# Shaping a nanobody loop against a Kazal-like domain

The target was a Kazal-like domain-containing protein from Allacma fusca, with this sequence: MLSVKILIFYHFMISRLIISLWAQVDESTLFSCKKGFECWENATRVPEPVCSSDNVTFPNPAAMKCERICDPEIQKDYNGACTA

The binder was a nanobody of 124 residues, which began as: QVQLVESGGGSVQAGGSLRLSCAASGSISSFKAMAWFRQAPGKGREGVAVIPDGTYYADAVKGRFTISQDNAKNTLYLQMNSLKPEDTAMYYCAADDSFSESDDGLLPYTFDYWGQGTQVTVSS

Computed backbone of the complex, before any changes:
Amino acid sequence: MLSVKILIFYHFMISRLIISLWAQVDESTLFSCKKGFECWENATRVPEPVCSSDNVTFPNPAAMKCERICDPEIQKDYNGACTA
Amino acid sequence: QVQLVESGGGSVQAGGSLRLSCAASGSISSFKAMAWFRQAPGKGREGVAVIPDGTYYADAVKGRFTISQDNAKNTLYLQMNSLKPEDTAMYYCAADDSFSESDDGLLPYTFDYWGQGTQVTVSS
Repeated sequence: MLSVKILIFYHFMISRLIISLWAQVDESTLFSCKKGFECWENATRVPEPVCSSDNVTFPNPAAMKCERICDPEIQKDYNGACTA
Repeated sequence: QVQLVESGGGSVQAGGSLRLSCAASGSISSFKAMAWFRQAPGKGREGVAVIPDGTYYADAVKGRFTISQDNAKNTLYLQMNSLKPEDTAMYYCAADDSFSESDDGLLPYTFDYWGQGTQVTVSS
């Protein structure tokens, strides 16, 4: 028999696991060239998702700007993750 | 919608001065960074000057160019003194609302918003 407190703890544990899995995504696949990835290695890691003009979700504006080193045509489409 | 419109370009003899202006459609005080870039024919766009956070200049223009802003007039300026023929280029105003200390304001990848440009021609 699950109590409300156990359900809240389970939700908290699942949310923590999801966040941890997100943090382990191989971010090197977001960059088209070595310089973009090297830029990202030195960039701020504050989470602030943005959707790019080519419909790629970047972890924050710094990541998208780093990819712009590789592909100068990349622009911000909107704040937040891509919705498609 | 952010719009940036440059003005003040023109032709001048070497040693002369020009003052470029960039009018913004939104409040410029809300941007974390603003900059001037330039692009000579057949070359890439290069940074000239960046504001704020220590105001940076490209080595080629240090001591000759001054970037400034007037929040009341919602305008960014570039005062260009002691102009040389190699300063001939299209000059662009740029702005960004997510600029961070890891960004390089002299590189174009940093900026989301751009003007159409104003031509500066310096004859010898």

The site was a largely helical patch of the target. It offered positive charges at Lys65, Arg68 and the loop residue Lys76, and a negative charge at Glu48. Cys39, Ala43, Pro61, Ala62, Met64, Cys66 and Ile69 supplied nonpolar surface, while Asn42 and Thr44 added polar groups.

The nanobody met this patch with its CDR3 loop, where every substitution below fell (numbering is sequential along each chain). Its Asp96 and Asp103 formed salt bridges with target Lys65, its Asp97 with Lys76, and its Asp112 with Arg68. Binder Tyr109 lay against target Lys65, Arg68 and Ile69, and the backbone of binder residues 109 to 111 added hydrogen bonds.

All the structures were predicted, and every binding outcome was computed from them rather than measured. Each step was made on, and compared with, the best design so far, called the template.

## The loop opposite target Pro61 and Lys65

Step 1 was Ser98Asp, and predicted binding was essentially unchanged. The serine had rested on target Pro61 and hydrogen-bonded to Lys65. The aspartate stayed on Pro61 but formed a salt bridge with target Lys76 instead, while binder Ser102 gained a hydrogen bond to the backbone of target Thr44. The exchange of polar partners apparently came out even, and the starting design remained the template.

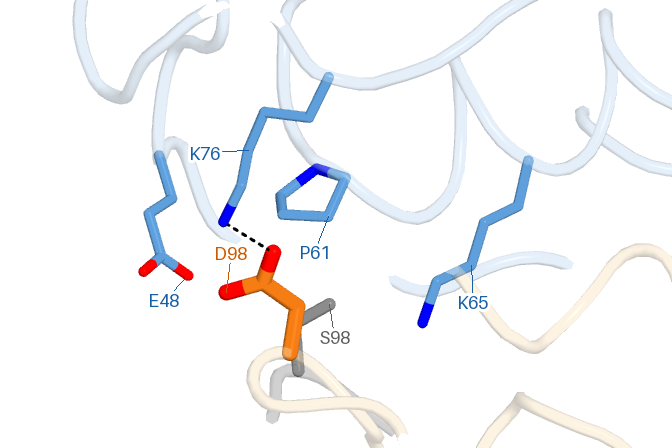
Ser98Asp is shown with target Glu48, Pro61, Lys65 and Lys76, with the old side chain in gray, the new one in orange and target residues in blue. Throughout, dashed lines are the polar contacts of just the one model drawn; the text follows the consensus of the predictions, so the two can differ.

Step 2 combined Ser100Thr, Ser102Val and Phe111Ile, which reduced predicted binding. The two serines had only grazed the target around Asn42 to Thr44, and the backbone of binder Phe111 had bonded to target Arg68. The variant could not be placed reliably, so its contacts were unknown. All three new side chains branched close to the backbone, which may have strained the loop, but none could be singled out.

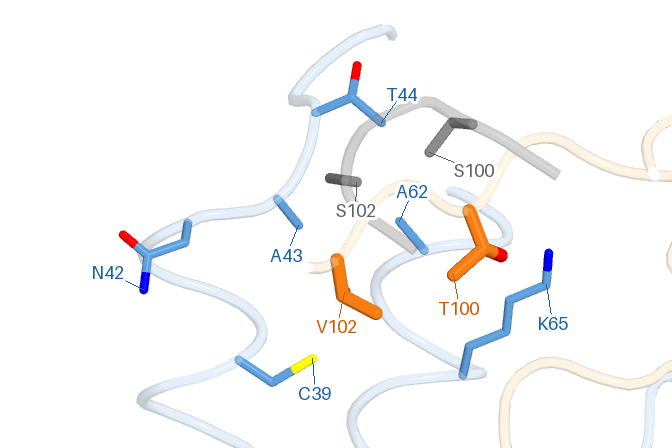
Ser102Val and Ser100Thr are overlaid on the earlier design's pose, near target Asn42, Ala43 and Thr44.

In step 3, Ser100Tyr, Leu107Glu and Phe111Trp together improved predicted binding. Where the serine had hardly reached target Thr44, the tyrosine covered Thr44, Pro61 and Ala62 and hydrogen-bonded to Glu48. A broad ring with a polar tip seemed well matched to these small residues and the nearby acid. Binder position 107 had no lasting contact before or after, and Trp111 kept the backbone bond to target Arg68. The tyrosine was the most visible explanation, though this step did not isolate it. All three substitutions entered the template.

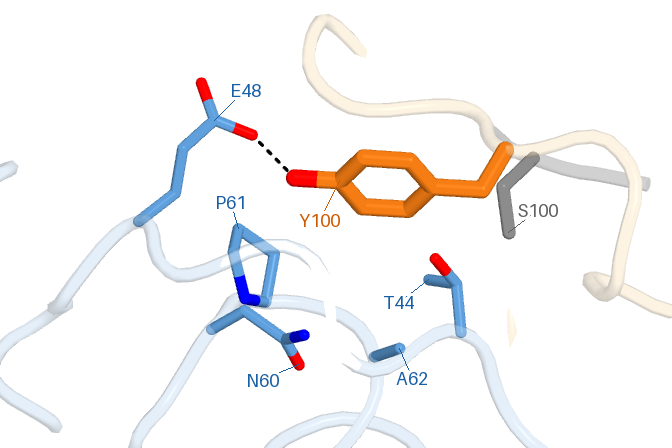
Ser100Tyr is shown with target Thr44, Glu48, Pro61 and Ala62.

Step 4 paired Tyr100Ser with Tyr109Gln, and predicted binding was greatly reduced. One ring had covered target Thr44, Pro61 and Ala62, and the other had lain along Lys65, Arg68 and Ile69. Lysine and arginine have hydrocarbon stems that can support an aromatic ring. Giving up both patches probably explained why no dependable pose emerged, although the share of each was unknown.

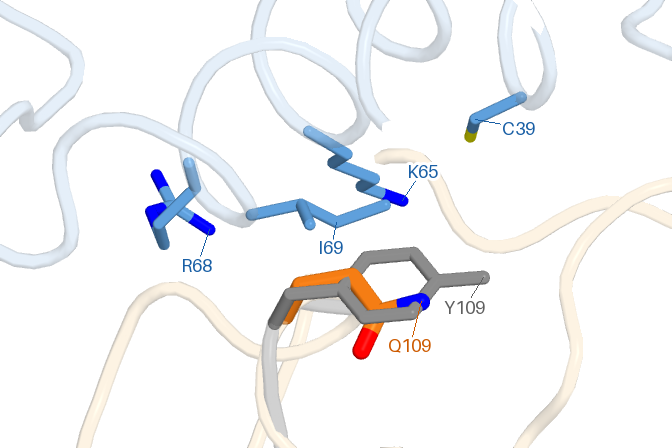
Tyr109Gln is shown with target Cys39, Lys65, Arg68 and Ile69.

## Around target Ala62, Cys66 and Arg68

Asp103Phe, alone in step 5, improved predicted binding. The aspartate had made a salt bridge with target Lys65, whereas the phenylalanine settled against Cys39, Ala43, Ala62, Lys65 and Cys66. Covering this mostly nonpolar surface was apparently worth more than the charge pair, perhaps because binder Asp96 already served that lysine. Elsewhere, binder Tyr113 gained a hydrogen bond to target Lys76, and Tyr100 lost its bond to target Glu48. Phe103 was carried forward.

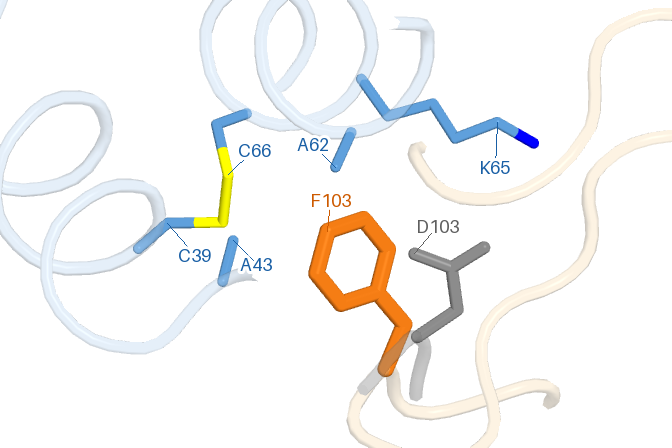
Asp103Phe is shown with target Cys39, Ala43, Ala62, Lys65 and Cys66.

Step 6 brought Ser98Gln, Tyr100Trp and Phe103Gly, and with them a large reduction in predicted binding. In the template, Ser98 had touched target Pro61, while the two rings had covered neighbouring surfaces around target Ala62. The variant had no trustworthy placement. Glycine removed a ring and probably loosened the loop, but the two larger side chains might also have crowded the site.

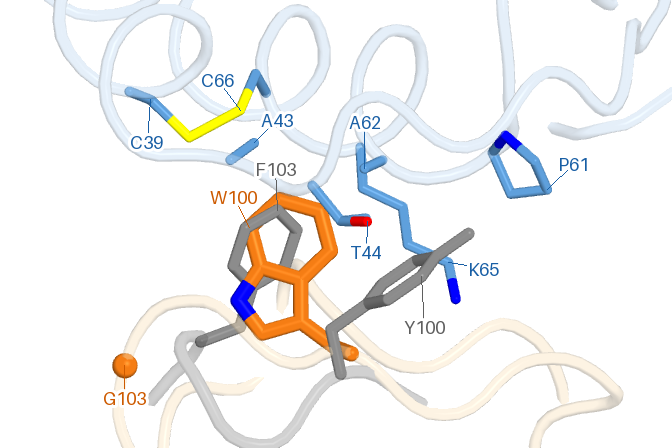
Tyr100Trp and Phe103Gly are shown with target Cys39, Thr44, Pro61, Ala62 and Cys66.

Step 7 tried Ser98Asp on the newer template and left predicted binding about the same. Like the serine, the aspartate touched target Pro61. Its backbone bonded to target Lys65, but its charge sat near the similarly negative Glu48, and binder Tyr113 lost its bond to target Lys76. Gains and costs may have cancelled, and the template kept its serine.

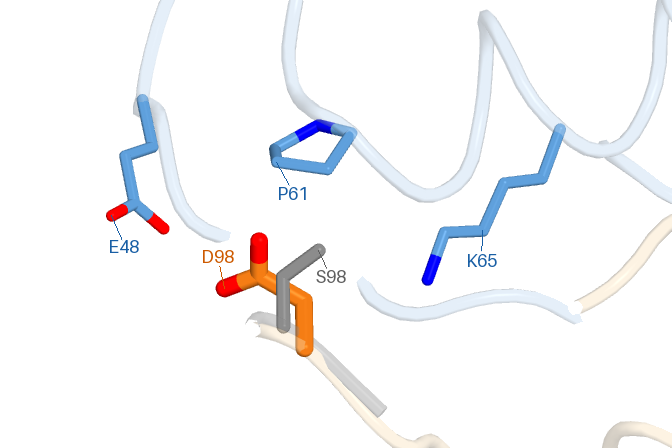
Ser98Asp is shown with target Glu48, Pro61 and Lys65.

With Trp111Met in step 8, predicted binding was sharply reduced. The tryptophan had bonded to target Arg68 through its backbone, which methionine could in principle also do, yet the variant found no convincing pose. The contacts did not explain this. One possibility was that an aromatic ring here supported the shape of the loop, which would also fit the result with isoleucine in step 2.

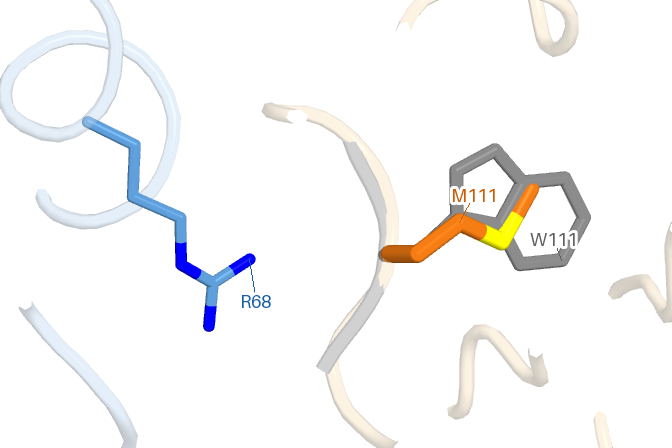
Trp111Met is shown with target Arg68.

## The loop backbone and the charged contacts

Step 9 joined Ser98Asp to Thr110Ala, and predicted binding improved. Binder Asp98 again lay on target Pro61, close to Glu48. The backbone of Thr110 had bonded to target Lys65, whereas the alanine only brushed Lys65 and Arg68. Binder Asp97 also lost its bridge to target Lys76, Phe103 its contact with target Ala43, and Tyr109 its contact with target Lys65. These losses offered no explanation for the gain. Since Ser98Asp alone had been neutral on the same template, the alanine appeared to make the difference, either by itself or in concert with the aspartate. Both were kept.

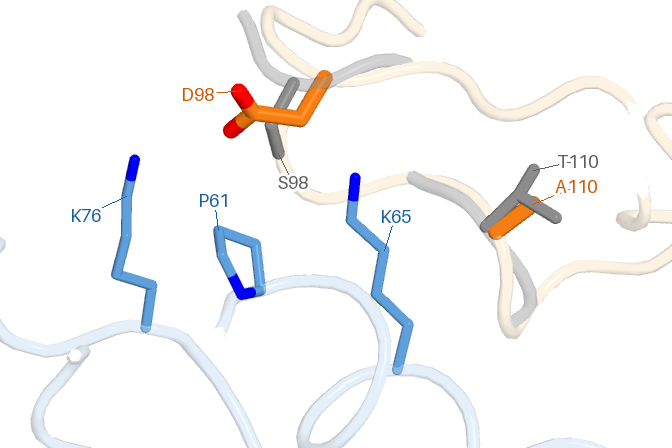
Ser98Asp and Thr110Ala are shown with target Pro61, Lys65 and Lys76.

Gly105Pro followed in step 10 and improved predicted binding. Neither residue made a lasting contact with the target, but binder Asp97 regained its salt bridge with target Lys76, and Asp98 formed one with target Lys65. Glycine allows a backbone the most freedom and proline the least, so the substitution may have held the loop in a shape that presented these acids well. Pro105 joined the template.

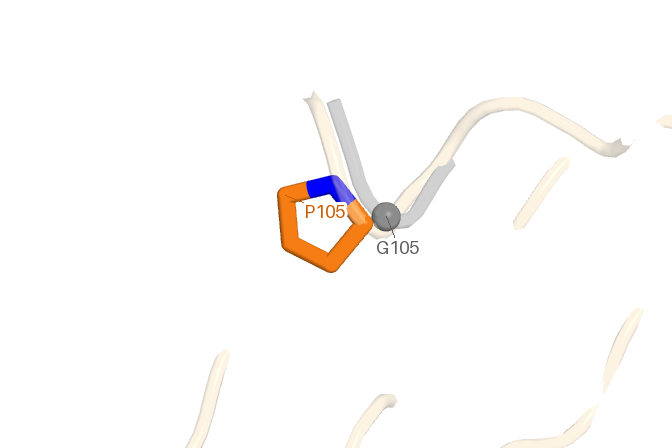
Gly105Pro is shown with no target residue close enough to be drawn.

Step 11, Asp96Gln, reduced predicted binding severely. The salt bridge with target Lys65 became a neutral hydrogen bond. Binder Asp98 lost its own bridge to that lysine, and Ser102 lost a hydrogen bond it had been making to the backbone of target Asn42. New contacts from binder Tyr100 and the Asp98 backbone did not compensate, suggesting that position 96 needed a charge and that polarity alone was insufficient.

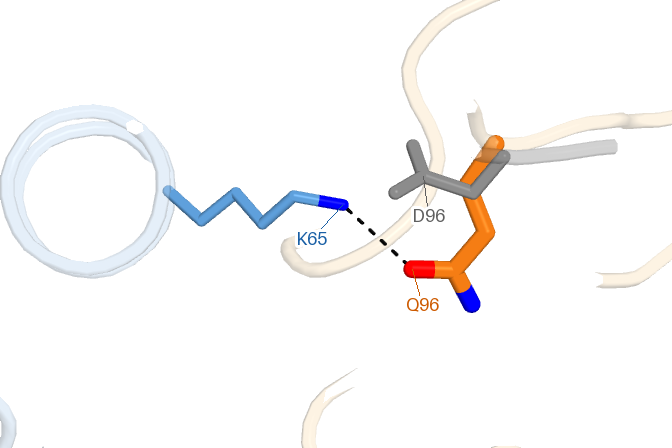
Asp96Gln is shown with target Lys65.

In step 12, Asp112Gln produced a large reduction in predicted binding. The aspartate had paired with target Arg68, while the glutamine lay against target Gln75 and Lys76 and bonded to the Lys76 backbone. Binder Asp98 switched its bridge from target Lys65 to Lys76, and Ser102 lost its bond to target Asn42. Although the binder's rings at 100 and 103 gained some packing, the added contacts seemed a poor substitute for a carboxylate facing the arginine.

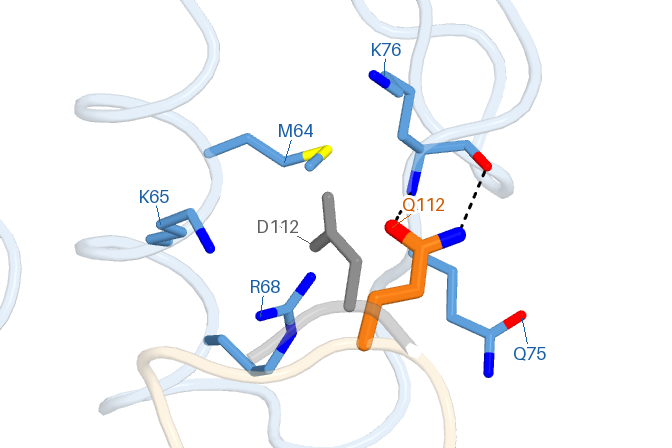
Asp112Gln is shown with target Lys65, Arg68, Gln75 and Lys76.

## The surface around target Cys39, Asn42 and Thr44

Step 13 introduced Phe103Asp and Ala110Asp, and predicted binding was greatly reduced. The phenylalanine had covered target Cys39, Ala62, Lys65 and Cys66, and the alanine had sat at the fringe of Lys65 and Arg68. No reliable pose was found for the variant. Losing the ring was a plausible cause, given step 5, though the acid at 110 could have contributed. Extra negative charge was evidently no general recipe for this site, despite its basic residues.

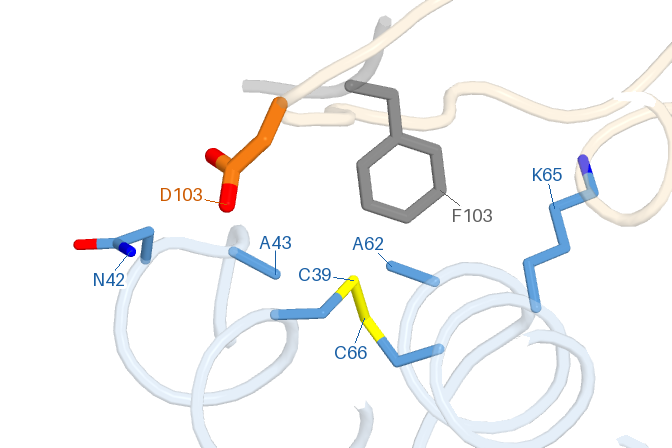
Phe103Asp is overlaid on the earlier design's pose, near target Cys39, Ala62, Lys65 and Cys66.

Tyr100Glu, in step 14, reduced predicted binding. The tyrosine had spanned target Thr44, Pro61 and Ala62. The glutamate reached Ala43, Thr44 and Ala62 and bonded to the Thr44 backbone, but no longer touched Pro61. A flexible, charged chain probably covered this uncharged surface less well than a ring, whose flat face suits a proline.

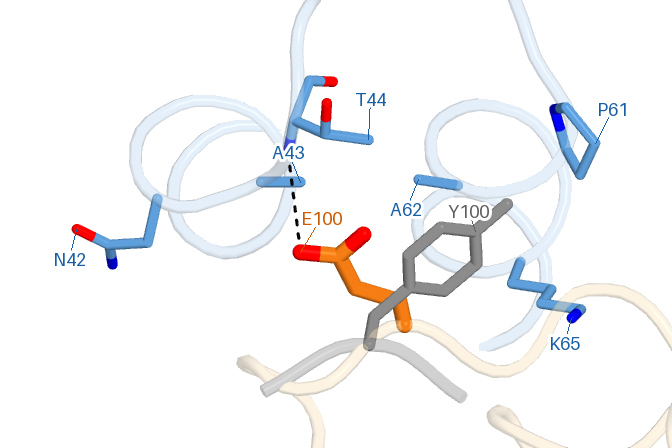
Tyr100Glu is shown with target Ala43, Thr44, Pro61 and Ala62.

At step 15, Phe103Thr left predicted binding much reduced. Of the target surface under the ring, threonine reached only Ala62. Binder Asp98 traded its bridge to target Lys65 for one to Lys76, and Tyr100 regained its bond to target Glu48, while Ser102 lost its bond to target Asn42. Threonine was probably too short to span the surface that included the two cysteines.

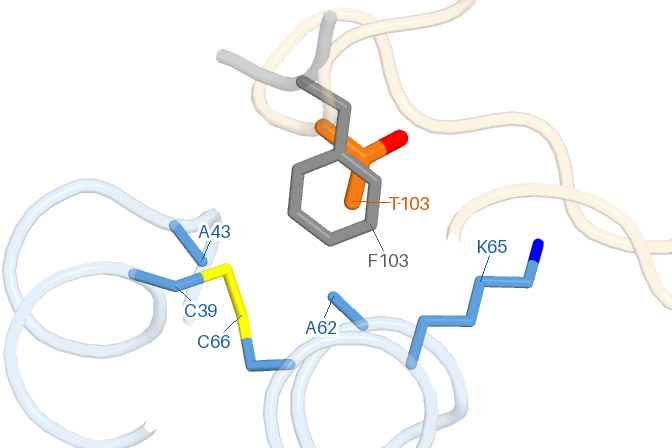
Phe103Thr is shown with target Cys39, Ala62, Lys65 and Cys66.

Step 16 was Ser102Arg, and predicted binding was reduced. The serine had both nestled against target Asn42 and bonded to its backbone, and the arginine kept only the bond. Target Lys65 lost its bridge to binder Asp98, though it gained contacts with Tyr100, Ala110 and Asp112. A small side chain seemed to fit this spot better, and a positive charge may have been unwelcome at an already basic site.

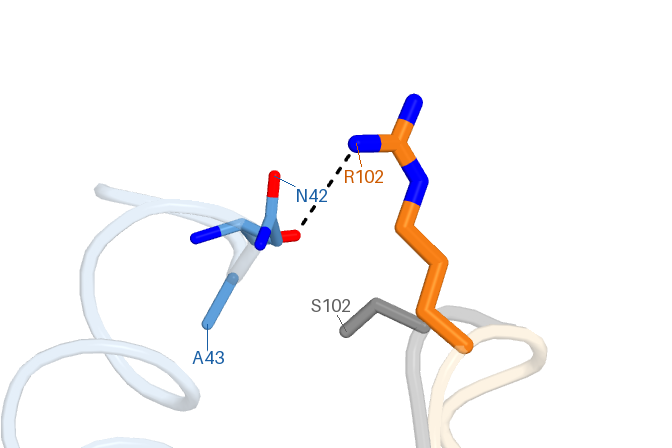
Ser102Arg is shown with target Asn42 and Ala43.

Phe103Tyr added a single hydroxyl in step 17, and it reduced predicted binding sharply. The tyrosine still touched target Ala62 and Lys65 and bonded to the Ala62 backbone, but it lost both Cys39 and Cys66. The links from binder Asp98 to target Lys65 and from Ser102 to the target Asn42 backbone also went, despite some new contacts nearby. The hydroxyl's need for room and a polar partner may have shifted the ring. With aspartate and threonine also faring worse than phenylalanine, this position appeared to favor a large, wholly nonpolar side chain.

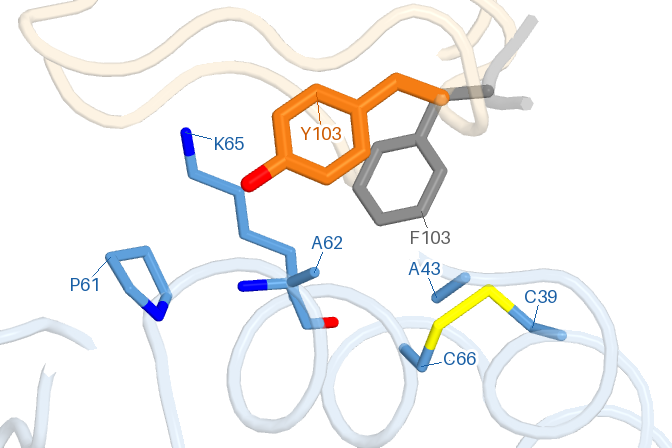
Phe103Tyr is shown with target Cys39, Ala62, Lys65 and Cys66.

## The neighbours of target Lys65

Step 18 combined Asp96Ser and Tyr100Met, which greatly reduced predicted binding. Serine offered target Lys65 a hydrogen bond in place of a salt bridge. Methionine left the tyrosine's place on target Thr44, Pro61 and Ala62 and only skimmed Lys65. Binder Phe103 also lost contact with target Cys39, and Ser102 its bond to target Asn42. Steps 11 and 14 suggested that either substitution could have done harm, but their effects could not be separated here.

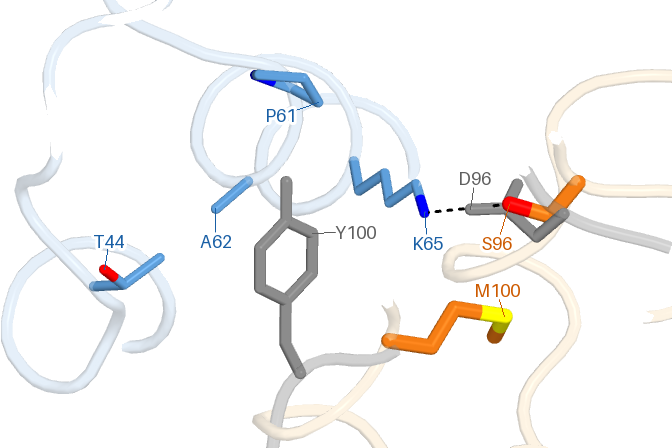
Tyr100Met and Asp96Ser are shown with target Thr44, Pro61, Ala62 and Lys65.

With Tyr109Trp and Ala110Asp in step 19, predicted binding was strongly reduced. The tryptophan kept the tyrosine's contacts with target Arg68 and Ile69 and added Cys39 and Lys65. The backbone of Asp110 bonded to target Lys65, which the alanine had only brushed. However, binder Asp98 lost its bridge to that lysine, and Ser102 its bond to target Asn42. The larger ring, the new acid or both may have displaced the loop, so that touching more of the target brought no benefit.

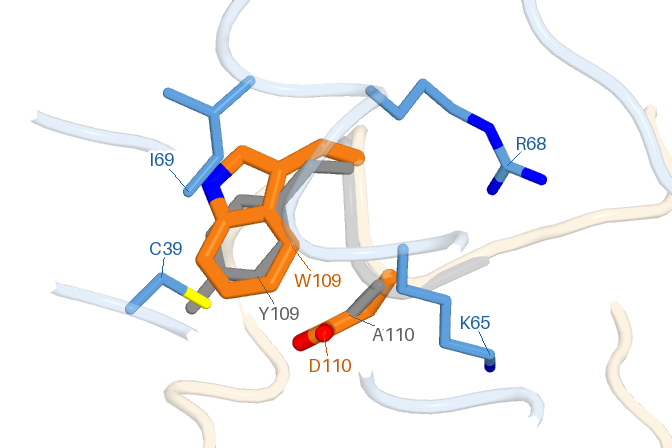
Tyr109Trp and Ala110Asp are shown with target Cys39, Lys65, Arg68 and Ile69.

## The interface as a whole

The best design was the template established in step 10, and its predicted binding was greatly improved over the start, with a confidently modelled interface. It carried Ser98Asp, Ser100Tyr, Asp103Phe, Gly105Pro, Leu107Glu, Thr110Ala and Phe111Trp.

Its sequence was: QVQLVESGGGSVQAGGSLRLSCAASGSISSFKAMAWFRQAPGKGREGVAVIPDGTYYADAVKGRFTISQDNAKNTLYLQMNSLKPEDTAMYYCAADDDFYESFDPLEPYAWDYWGQGTQVTVSS

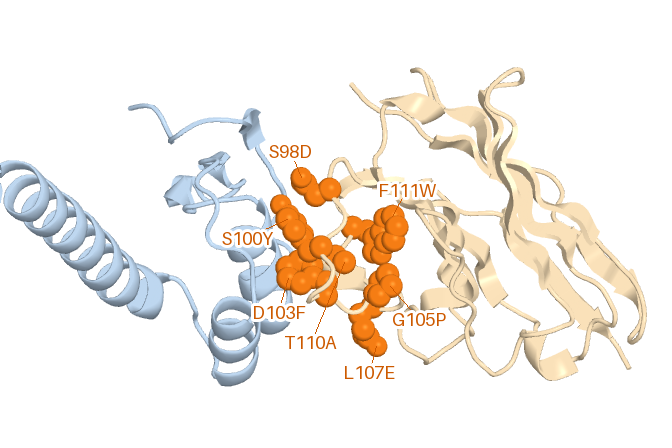
The whole final complex is shown with the target in pale blue, the binder in pale orange and the side chains that differ from the start as orange spheres.

The predictions favored a binder with well-placed acids and aromatic rings. Among the acids, the clearest cases were Asp96 facing target Lys65 and Asp112 facing target Arg68. Asp97 and Asp98 added bridges to target Lys76 and Lys65, though the first was never varied and the second made no difference alone. Among the rings, the predictions favored Phe103 over target Cys39, Ala62 and Cys66, and Tyr100 over target Thr44, Pro61 and Ala62. Tyr109 along target Arg68 and Ile69 also looked worth keeping, although it was only ever changed alongside another residue.

Around these binder residues, the predictions preferred a small serine at 102 beside target Asn42, proline at 105, alanine at 110 and tryptophan at 111, the last three perhaps for the shape they gave the loop. They argued against neutralizing the acids at 96 or 112, removing the rings, making position 103 smaller or more polar, and placing a long positive side chain at 102. Both variants with an acid at 110 also fared poorly, though neither isolated it. Above all, they favored keeping the central salt bridges and the nonpolar packing together, since new contacts elsewhere repeatedly failed to make up for their loss.